# Design review: a nanobody against a DUF397 domain-containing protein

An arginine stands out in the N-terminal loop of this DUF397 domain-containing protein, its long, positively charged side chain set among aliphatic, polar and acidic neighbours.

Target sequence: MTTIDGRVYNGMPASDLGEQGWESPWSGPNGGQCVQTKQLSDGRVALRQSTDPAGPALIYTPEAIAAFVAGVKRGLADHLAAG

Starting nanobody: ELQLVESGGGLVQAGGSLTVSCAASGSTISSYLMGWSRQAPGKERELVAEIYRSGKTLYADTVKGRFTISRDNAKNTLYLQMNSLKPEDTAMYYCAASRDVDVDDDDFDYWGQGTQVTVSG

A model of the two together, with the target as the first chain:
Amino acid sequence: MTTIDGRVYNGMPASDLGEQGWESPWSGPNGGQCVQTKQLSDGRVALRQSTDPAGPALIYTPEAIAAFVAGVKRGLADHLAAG
Amino acid sequence: ELQLVESGGGLVQAGGSLTVSCAASGSTISSYLMGWSRQAPGKERELVAEIYRSGKTLYADTVKGRFTISRDNAKNTLYLQMNSLKPEDTAMYYCAASRDVDVDDDDFDYWGQGTQVTVSG
């Protein structure tokens, strides 16, 4: 198997990852700019803003995402939702 | 559904140039990761070049600097310009397309039937 190096990198155009596999189940009817996530086969997760699919994707390790999710469940990100 | 038809293959002398084309129908190629793969007799299929929706291009090390992938979205056609051809480039060249990109995904969703390129000398 020959691979082409550089297919997936932090900051790449999100549209280059394709349109399938992006999820945003937390988006409500009023969610215009949702965080969308796409899981990759090596365990990394891509994030994009749903209104900017041609904009950058942020690529995170499975460990970083696990830590973020655990922190959110503990309330450590509640200040981000404070109005 | 996307359909891909390659053309332009043939016999060329070593050091020569050749362009192969891939005419697409049923969908627009600008919506896909497009690529060229090749398979020589007795060898596994090898990814040669890719062009992303954004227009970014990537090449296998074996062809970098000699081959150029491009597309014409108005004609819905993908091209591979091959220069400085070597006998080792002899292969069936396949046009391919994928809706999704992943780290290790070298398996495209759509494939053409291939066009033969033979480099003599």

All structures and outcomes here come from computation, not experiment. Each design is compared with the template, the best design so far, and numbering is sequential along each chain rather than by an antibody scheme.

## The binder's CDR2 and CDR3 loops

The verdict on Tyr52→Gln/Val103→His is reduced predicted binding. CDR2 gives up an aromatic ring and CDR3 a small hydrophobic group. Neither this design nor the starting nanobody docks convincingly, so contacts cannot explain the result.

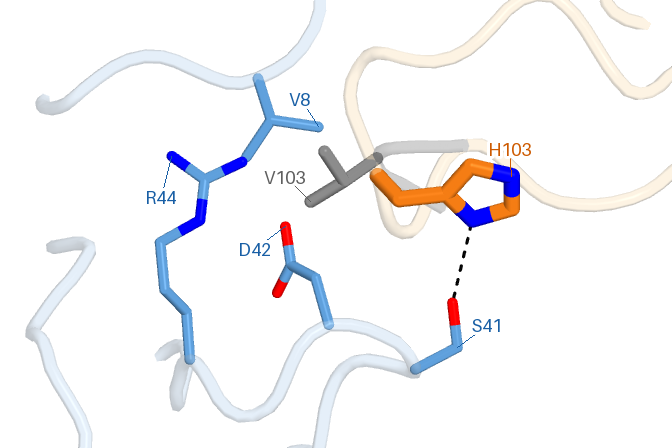
Val103→His, with the old side chain gray, the new one orange, and target Val8, Ser41, Asp42 and Arg44 blue. Dashes in these pictures mark polar contacts in a single prediction; the text goes by what most predictions agree on, which may be fewer bonds.

With Val103→Lys/Asp106→Met, the binder is predicted to be looser than the template. Both edits make the acidic CDR3 less negative, but its placement on the target remains uncertain.

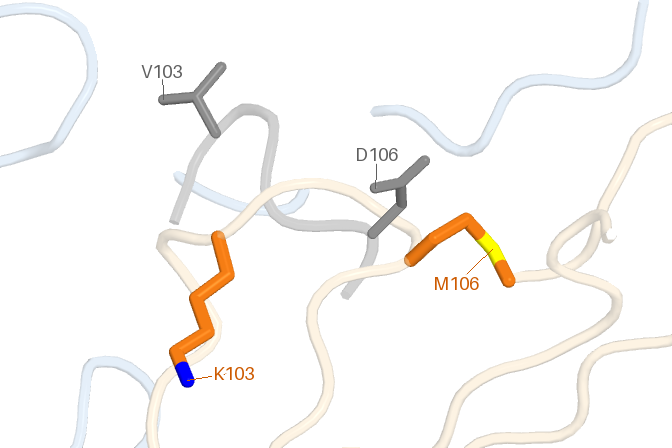
Val103→Lys/Asp106→Met, with the old binder laid onto the new pose and no target residue close enough to draw.

Arg53→Leu/Ser54→Ile yields a looser binder in the model. Two polar CDR2 side chains become hydrophobic, again without a reliable complex to interpret. The starting nanobody remains the template.

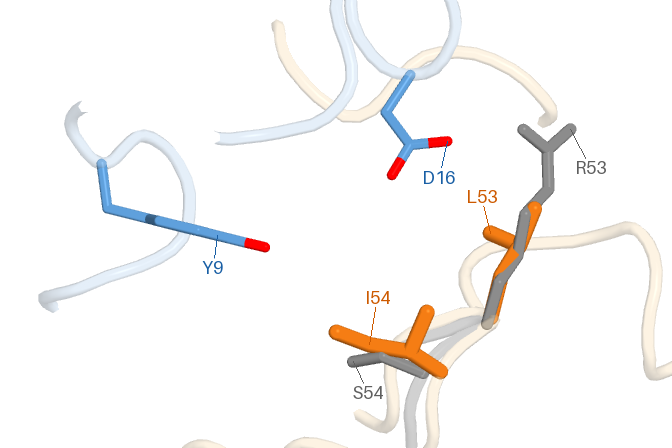
Arg53→Leu/Ser54→Ile near target Tyr9 and Asp16, with the old binder laid onto the new pose.

## Around target Ile4 and Arg7

With Tyr52→Phe/Leu58→Asn, predicted engagement of the target strengthens. A credible pose emerges, with binder Phe52 against target Arg7 and Asp16, and binder Asn58 against target Ile4. Removing the tyrosine hydroxyl may let the ring settle without burying a polar group, though the two edits are not tested separately. This design becomes the template.

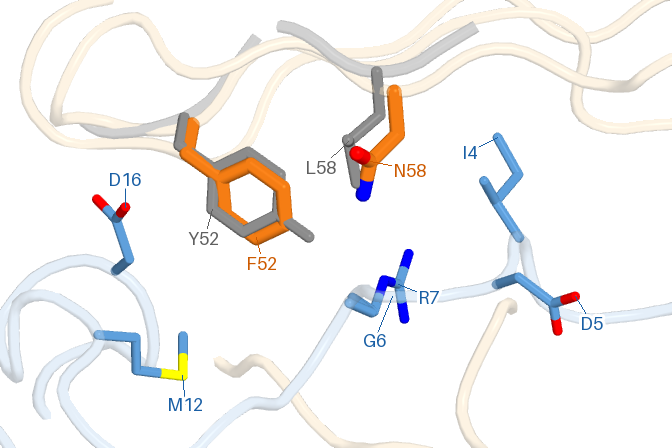
Tyr52→Phe/Leu58→Asn beside target Ile4, Arg7, Met12 and Asp16.

Through Asn58→Leu/Asp102→Leu, predicted affinity rises. The restored Leu58 reaches beyond target Ile4 to Gly6 and Arg7, a stretch that plausibly suits a nonpolar side chain. Binder Leu102 keeps the backbone hydrogen bond to target Arg7 but gives up the aspartate's contacts with target Leu40 and Ser41. Elsewhere in CDR3, Asp106 gains a salt bridge to that arginine, while Asp100 and Val101 shed contacts. Both edits carry forward.

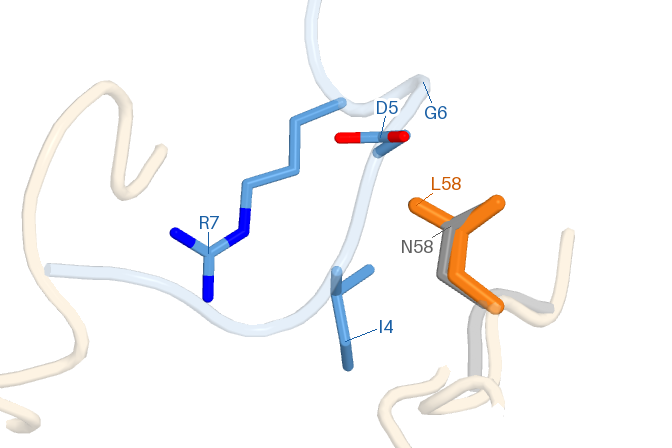
Asn58→Leu alongside target Ile4, Asp5, Gly6 and Arg7.

Glu50→Arg/Leu102→Arg/Asp104→Glu greatly weakens predicted affinity. In the template, Glu50 forms a salt bridge with target Arg7, Leu102 bonds to it through the backbone, and Asp104 hydrogen-bonds to target Ser41. No dependable pose survives, perhaps because the new arginines repel the target's own.

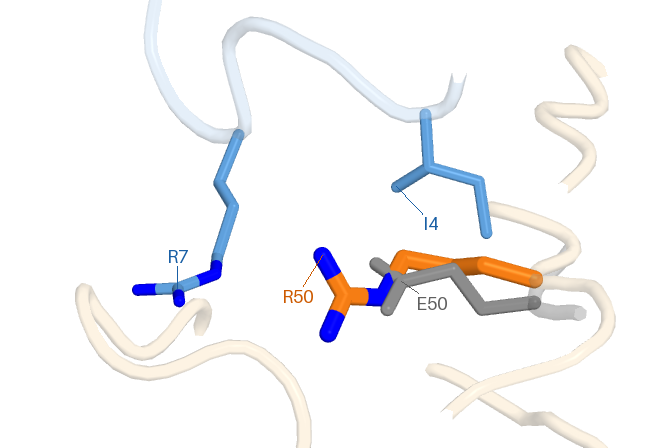
Glu50→Arg with target Ile4 and Arg7.

The prediction for Leu58→Thr/Arg99→Thr is reduced binding. The shorter Thr58 still meets target Ile4 but no longer Gly6 or Arg7. Binder Thr99 loses the arginine's packing against target Gln20 and only grazes Gly18 and Glu19. The backbone hydrogen bond between binder Val101 and target Leu17 also goes, so either loop could be responsible.

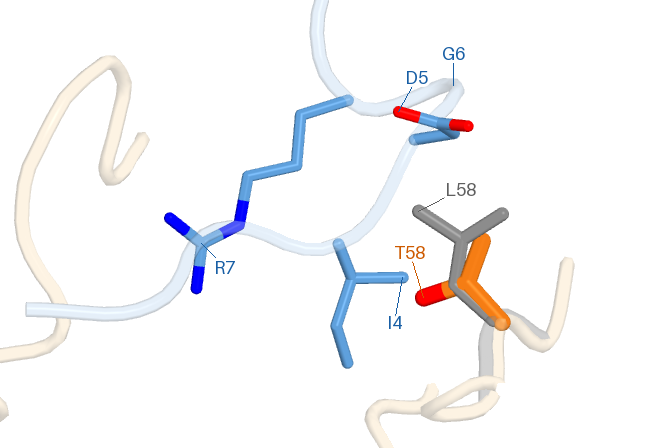
Leu58→Thr alongside target Ile4, Asp5, Gly6 and Arg7.

## The target's short helix and its flanks

Arg53→His/Ser54→Arg/Val101→Ile is expected to bind far more loosely than the template. The original residues all hold the target's helix: binder Arg53 and Ser54 hydrogen-bond to target Asp16, and binder Val101 lies against target Leu17. The design cannot be placed reliably, possibly because extra bulk at 54 and 101 crowds this close fit.

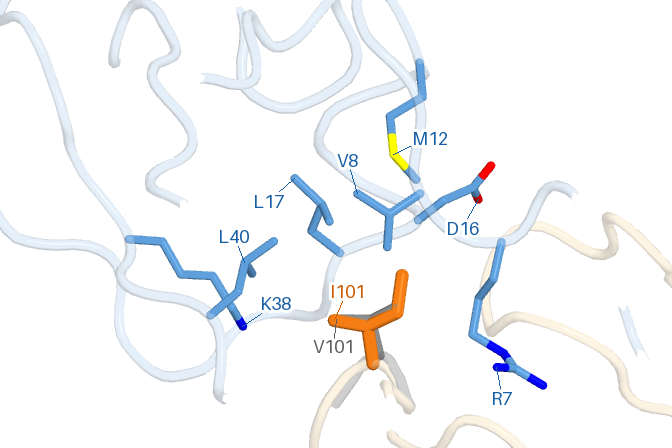
Val101→Ile among target Val8, Met12, Asp16, Leu17, Lys38 and Leu40.

Leu33→Met/Glu50→His/Arg53→Lys yields a tighter predicted binder. In CDR1, Met33 reaches target Asp16, where leucine has no lasting contact. Binder His50 rests against target Arg7 without the glutamate's salt bridge. Binder Lys53 lets go of target Ser15, keeps its backbone bond to Asp16 and pairs its charge with target Glu19. Binder Val103 also gains target Val8, while Leu58 slips off target Gly6. The gains apparently outweigh the losses, and all three edits enter the template.

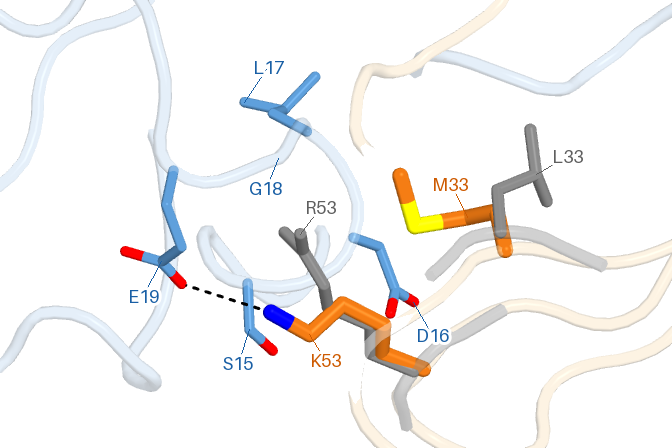
Leu33→Met/Arg53→Lys beside the target stretch from Ser15 to Glu19.

With Phe52→His/Leu102→Asp, modelled engagement wanes sharply. The pose becomes uncertain. Aspartate at 102 is compatible with docking in an earlier template, so suspicion leans toward His52, whose smaller, polar ring may cover target Arg7 and Asp16 less well.

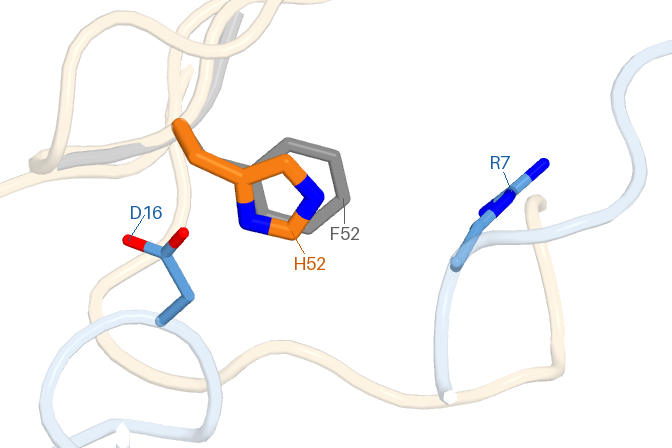
Phe52→His near target Arg7 and Asp16, with the variant laid onto the earlier design's pose.

Through Phe52→Gly/Ser54→Arg, predicted affinity falls steeply. Glycine removes the ring altogether, while arginine replaces a small serine that fits against target Pro13 and hydrogen-bonds to Asp16. No convincing complex forms. Although its charge complements that aspartate, arginine may simply be too long here.

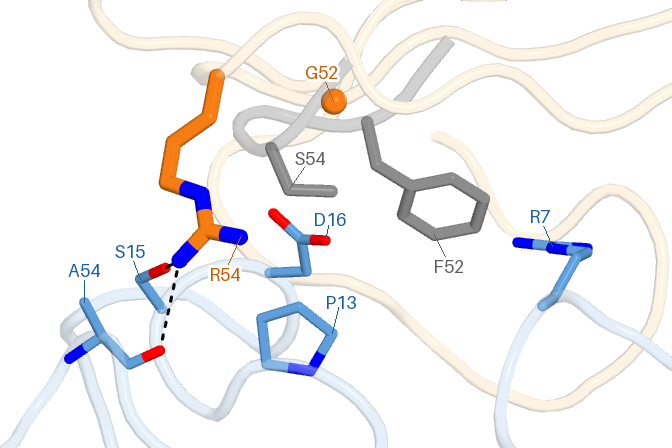
Phe52→Gly/Ser54→Arg with target Arg7, Pro13, Ser15 and Asp16.

Phe52→Tyr/Asp100→Tyr/Leu102→Pro severely weakens computed affinity. The hydroxyl returns at 52, and position 100 loses the charge that pairs with target Lys38. Proline, rigid and lacking an amide hydrogen, could disturb the backbone bond from 102 to target Arg7. Any of these might explain why docking becomes unreliable.

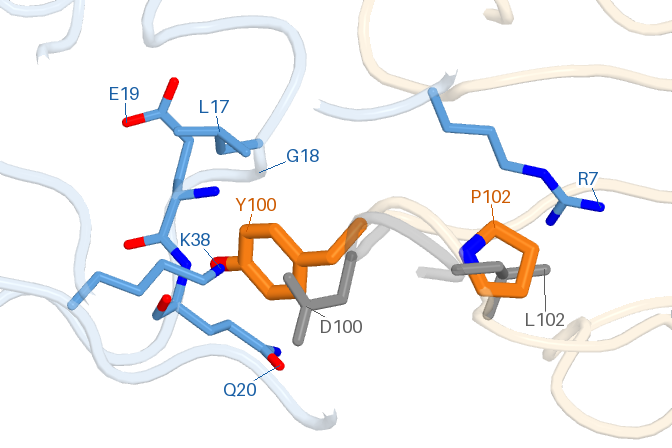
Asp100→Tyr/Leu102→Pro near target Arg7, Leu17, Gln20 and Lys38, with the variant laid onto the earlier design's pose.

The verdict on Ser54→Phe/Tyr59→Phe is greatly reduced predicted binding. Binder Phe54 lies against target Ser15, giving up serine's contact with Pro13 and hydrogen bonds to Asp16. Either ring at 59 only brushes target Ile4, making 54 the likelier cause. New hydrogen bonds to target Tyr9 and Met1 appear, but CDR3 loses others to target Ser41 and Arg7.

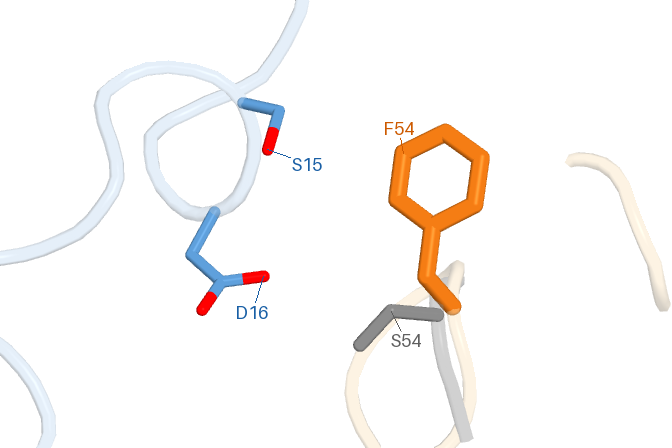
Ser54→Phe beside target Ser15 and Asp16, with the old binder laid onto the new pose.

## CDR3 and the target stretch from Lys38 to Asp42

Arg99→Pro/Asp100→Ala/Val103→Lys is predicted to be much looser than the template. Binder Arg99 has little contact to lose, though proline may distort the loop. Ala100 cannot form the salt bridge to target Lys38, and Lys103 puts a long, charged chain where valine fits against target Val8 and Asp42. Without a trustworthy pose, these explanations remain tentative.

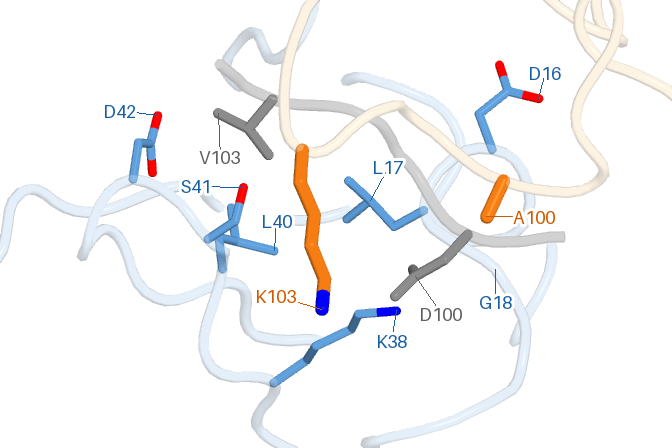
Asp100→Ala/Val103→Lys with target Leu17, Lys38, Leu40, Ser41 and Asp42.

Arg99→His/Asp104→Ser yields a looser modelled binder. Histidine, like arginine, only skims target Gly18 to Gln20, whereas binder Ser104 loses the hydrogen bond to target Ser41, plausibly the costlier change. Packing against target Val8 and Pro13 also goes, and binder Asp105 trades its backbone bond to target Arg7 for a salt bridge.

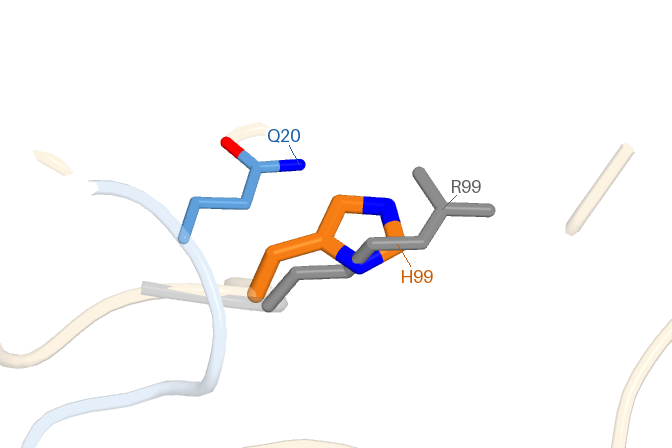
Arg99→His beside target Gln20.

## The binder face across target Arg7 and Asp16

With His50→Glu/Phe52→Asn, predicted engagement drops markedly. Binder Glu50 regains its salt bridge to target Arg7, and Asn52 hydrogen-bonds to target Asp16. However, the ring's packing against the arginine disappears, as do backbone bonds from binder Lys53 and Leu102. The new polar pairs seem a poor substitute for that fit.

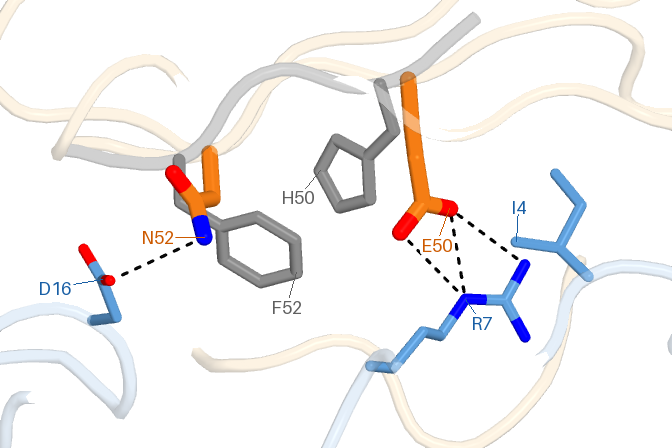
His50→Glu/Phe52→Asn with target Ile4, Arg7 and Asp16.

Through Phe52→Arg/Ser54→Leu, computed affinity falls a long way. Binder Arg52 would bring positive charge close to target Arg7, and Leu54 has no hydroxyl to offer target Asp16. Both may contribute to the absence of a settled pose.

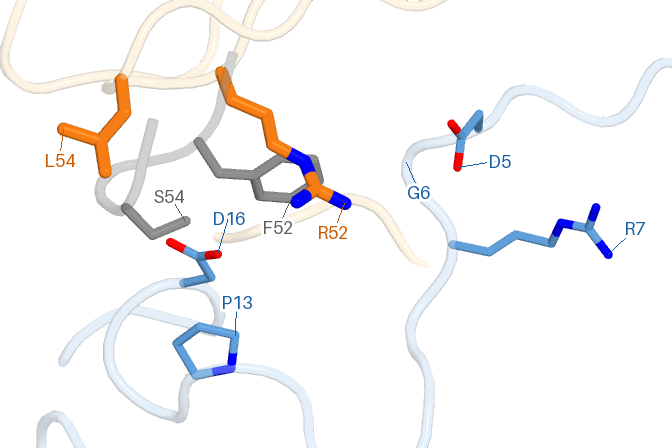
Phe52→Arg/Ser54→Leu with target Asp5, Gly6, Arg7, Pro13 and Asp16.

His50→Glu/Val103→Ala greatly weakens expected affinity. The salt bridge to target Arg7 returns, and Ala103 keeps target Asp42 and adds a backbone bond to Ser41, but it no longer reaches target Val8. Contacts from binder Met33, Leu47 and Asp106 are also lost. Since earlier templates tolerate Glu50, the smaller side chain at 103 may matter, though the contacts do not fully explain so large a drop.

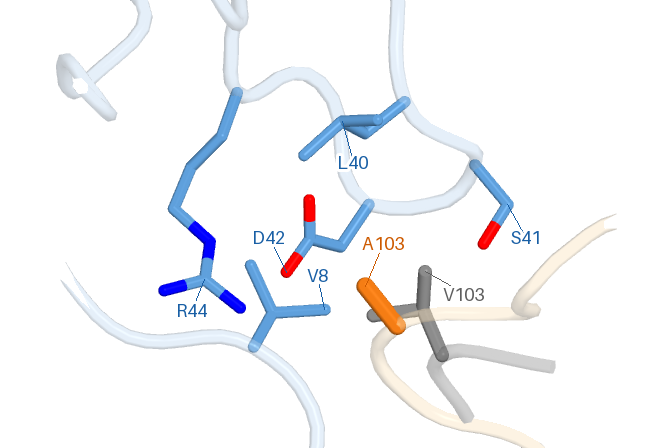
Val103→Ala among target Val8, Leu40, Ser41, Asp42 and Arg44.

## The whole interface

The best design overall carries Leu33→Met/Glu50→His/Tyr52→Phe/Arg53→Lys/Asp102→Leu, with position 58 back at its original leucine. It has a confidently modelled interface and is predicted to bind far better than the starting nanobody.

Final sequence: ELQLVESGGGLVQAGGSLTVSCAASGSTISSYMMGWSRQAPGKERELVAHIFKSGKTLYADTVKGRFTISRDNAKNTLYLQMNSLKPEDTAMYYCAASRDVLVDDDDFDYWGQGTQVTVSG

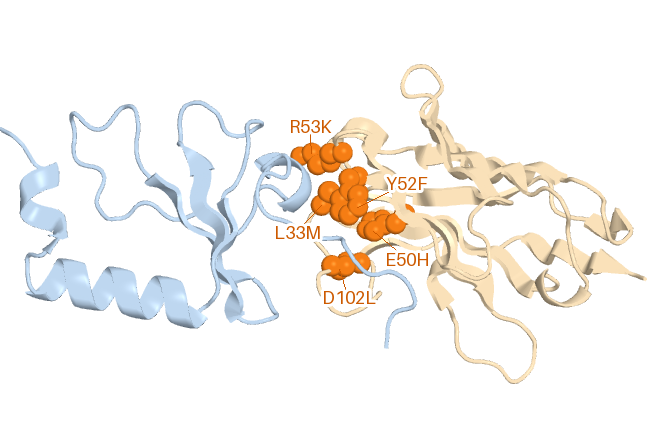
The final complex, with the target pale blue, the binder pale orange and side chains that differ from the start as orange spheres.

The predictions favor a binder that surrounds target Arg7 and Asp16, although edits always come in groups and each positional preference is an inference. In CDR2, they favor a plain aromatic ring at 52 spanning both residues and a small hydrogen-bonding serine at 54. Binder His50 and Leu58 add packing against the arginine, with Leu58 also covering target Ile4. On the helix side, binder Met33 meets target Asp16 and binder Lys53 pairs with target Glu19.

In CDR3, the favored pattern is acidic side chains at 100, 104 and 106, facing target Lys38, Ser41 and Arg7 respectively, and compact valines at 101 and 103 against target Leu17 and Val8. The backbones of binder Leu102 and Asp105 also hold the arginine, while framework Leu47 and Ala60 meet target Thr3.

The predictions argue against replacing Phe52, enlarging Ser54, placing arginine beside target Arg7 or removing the acids at 100 and 104. They also caution against gaining a salt bridge at the expense of close packing and backbone hydrogen bonds.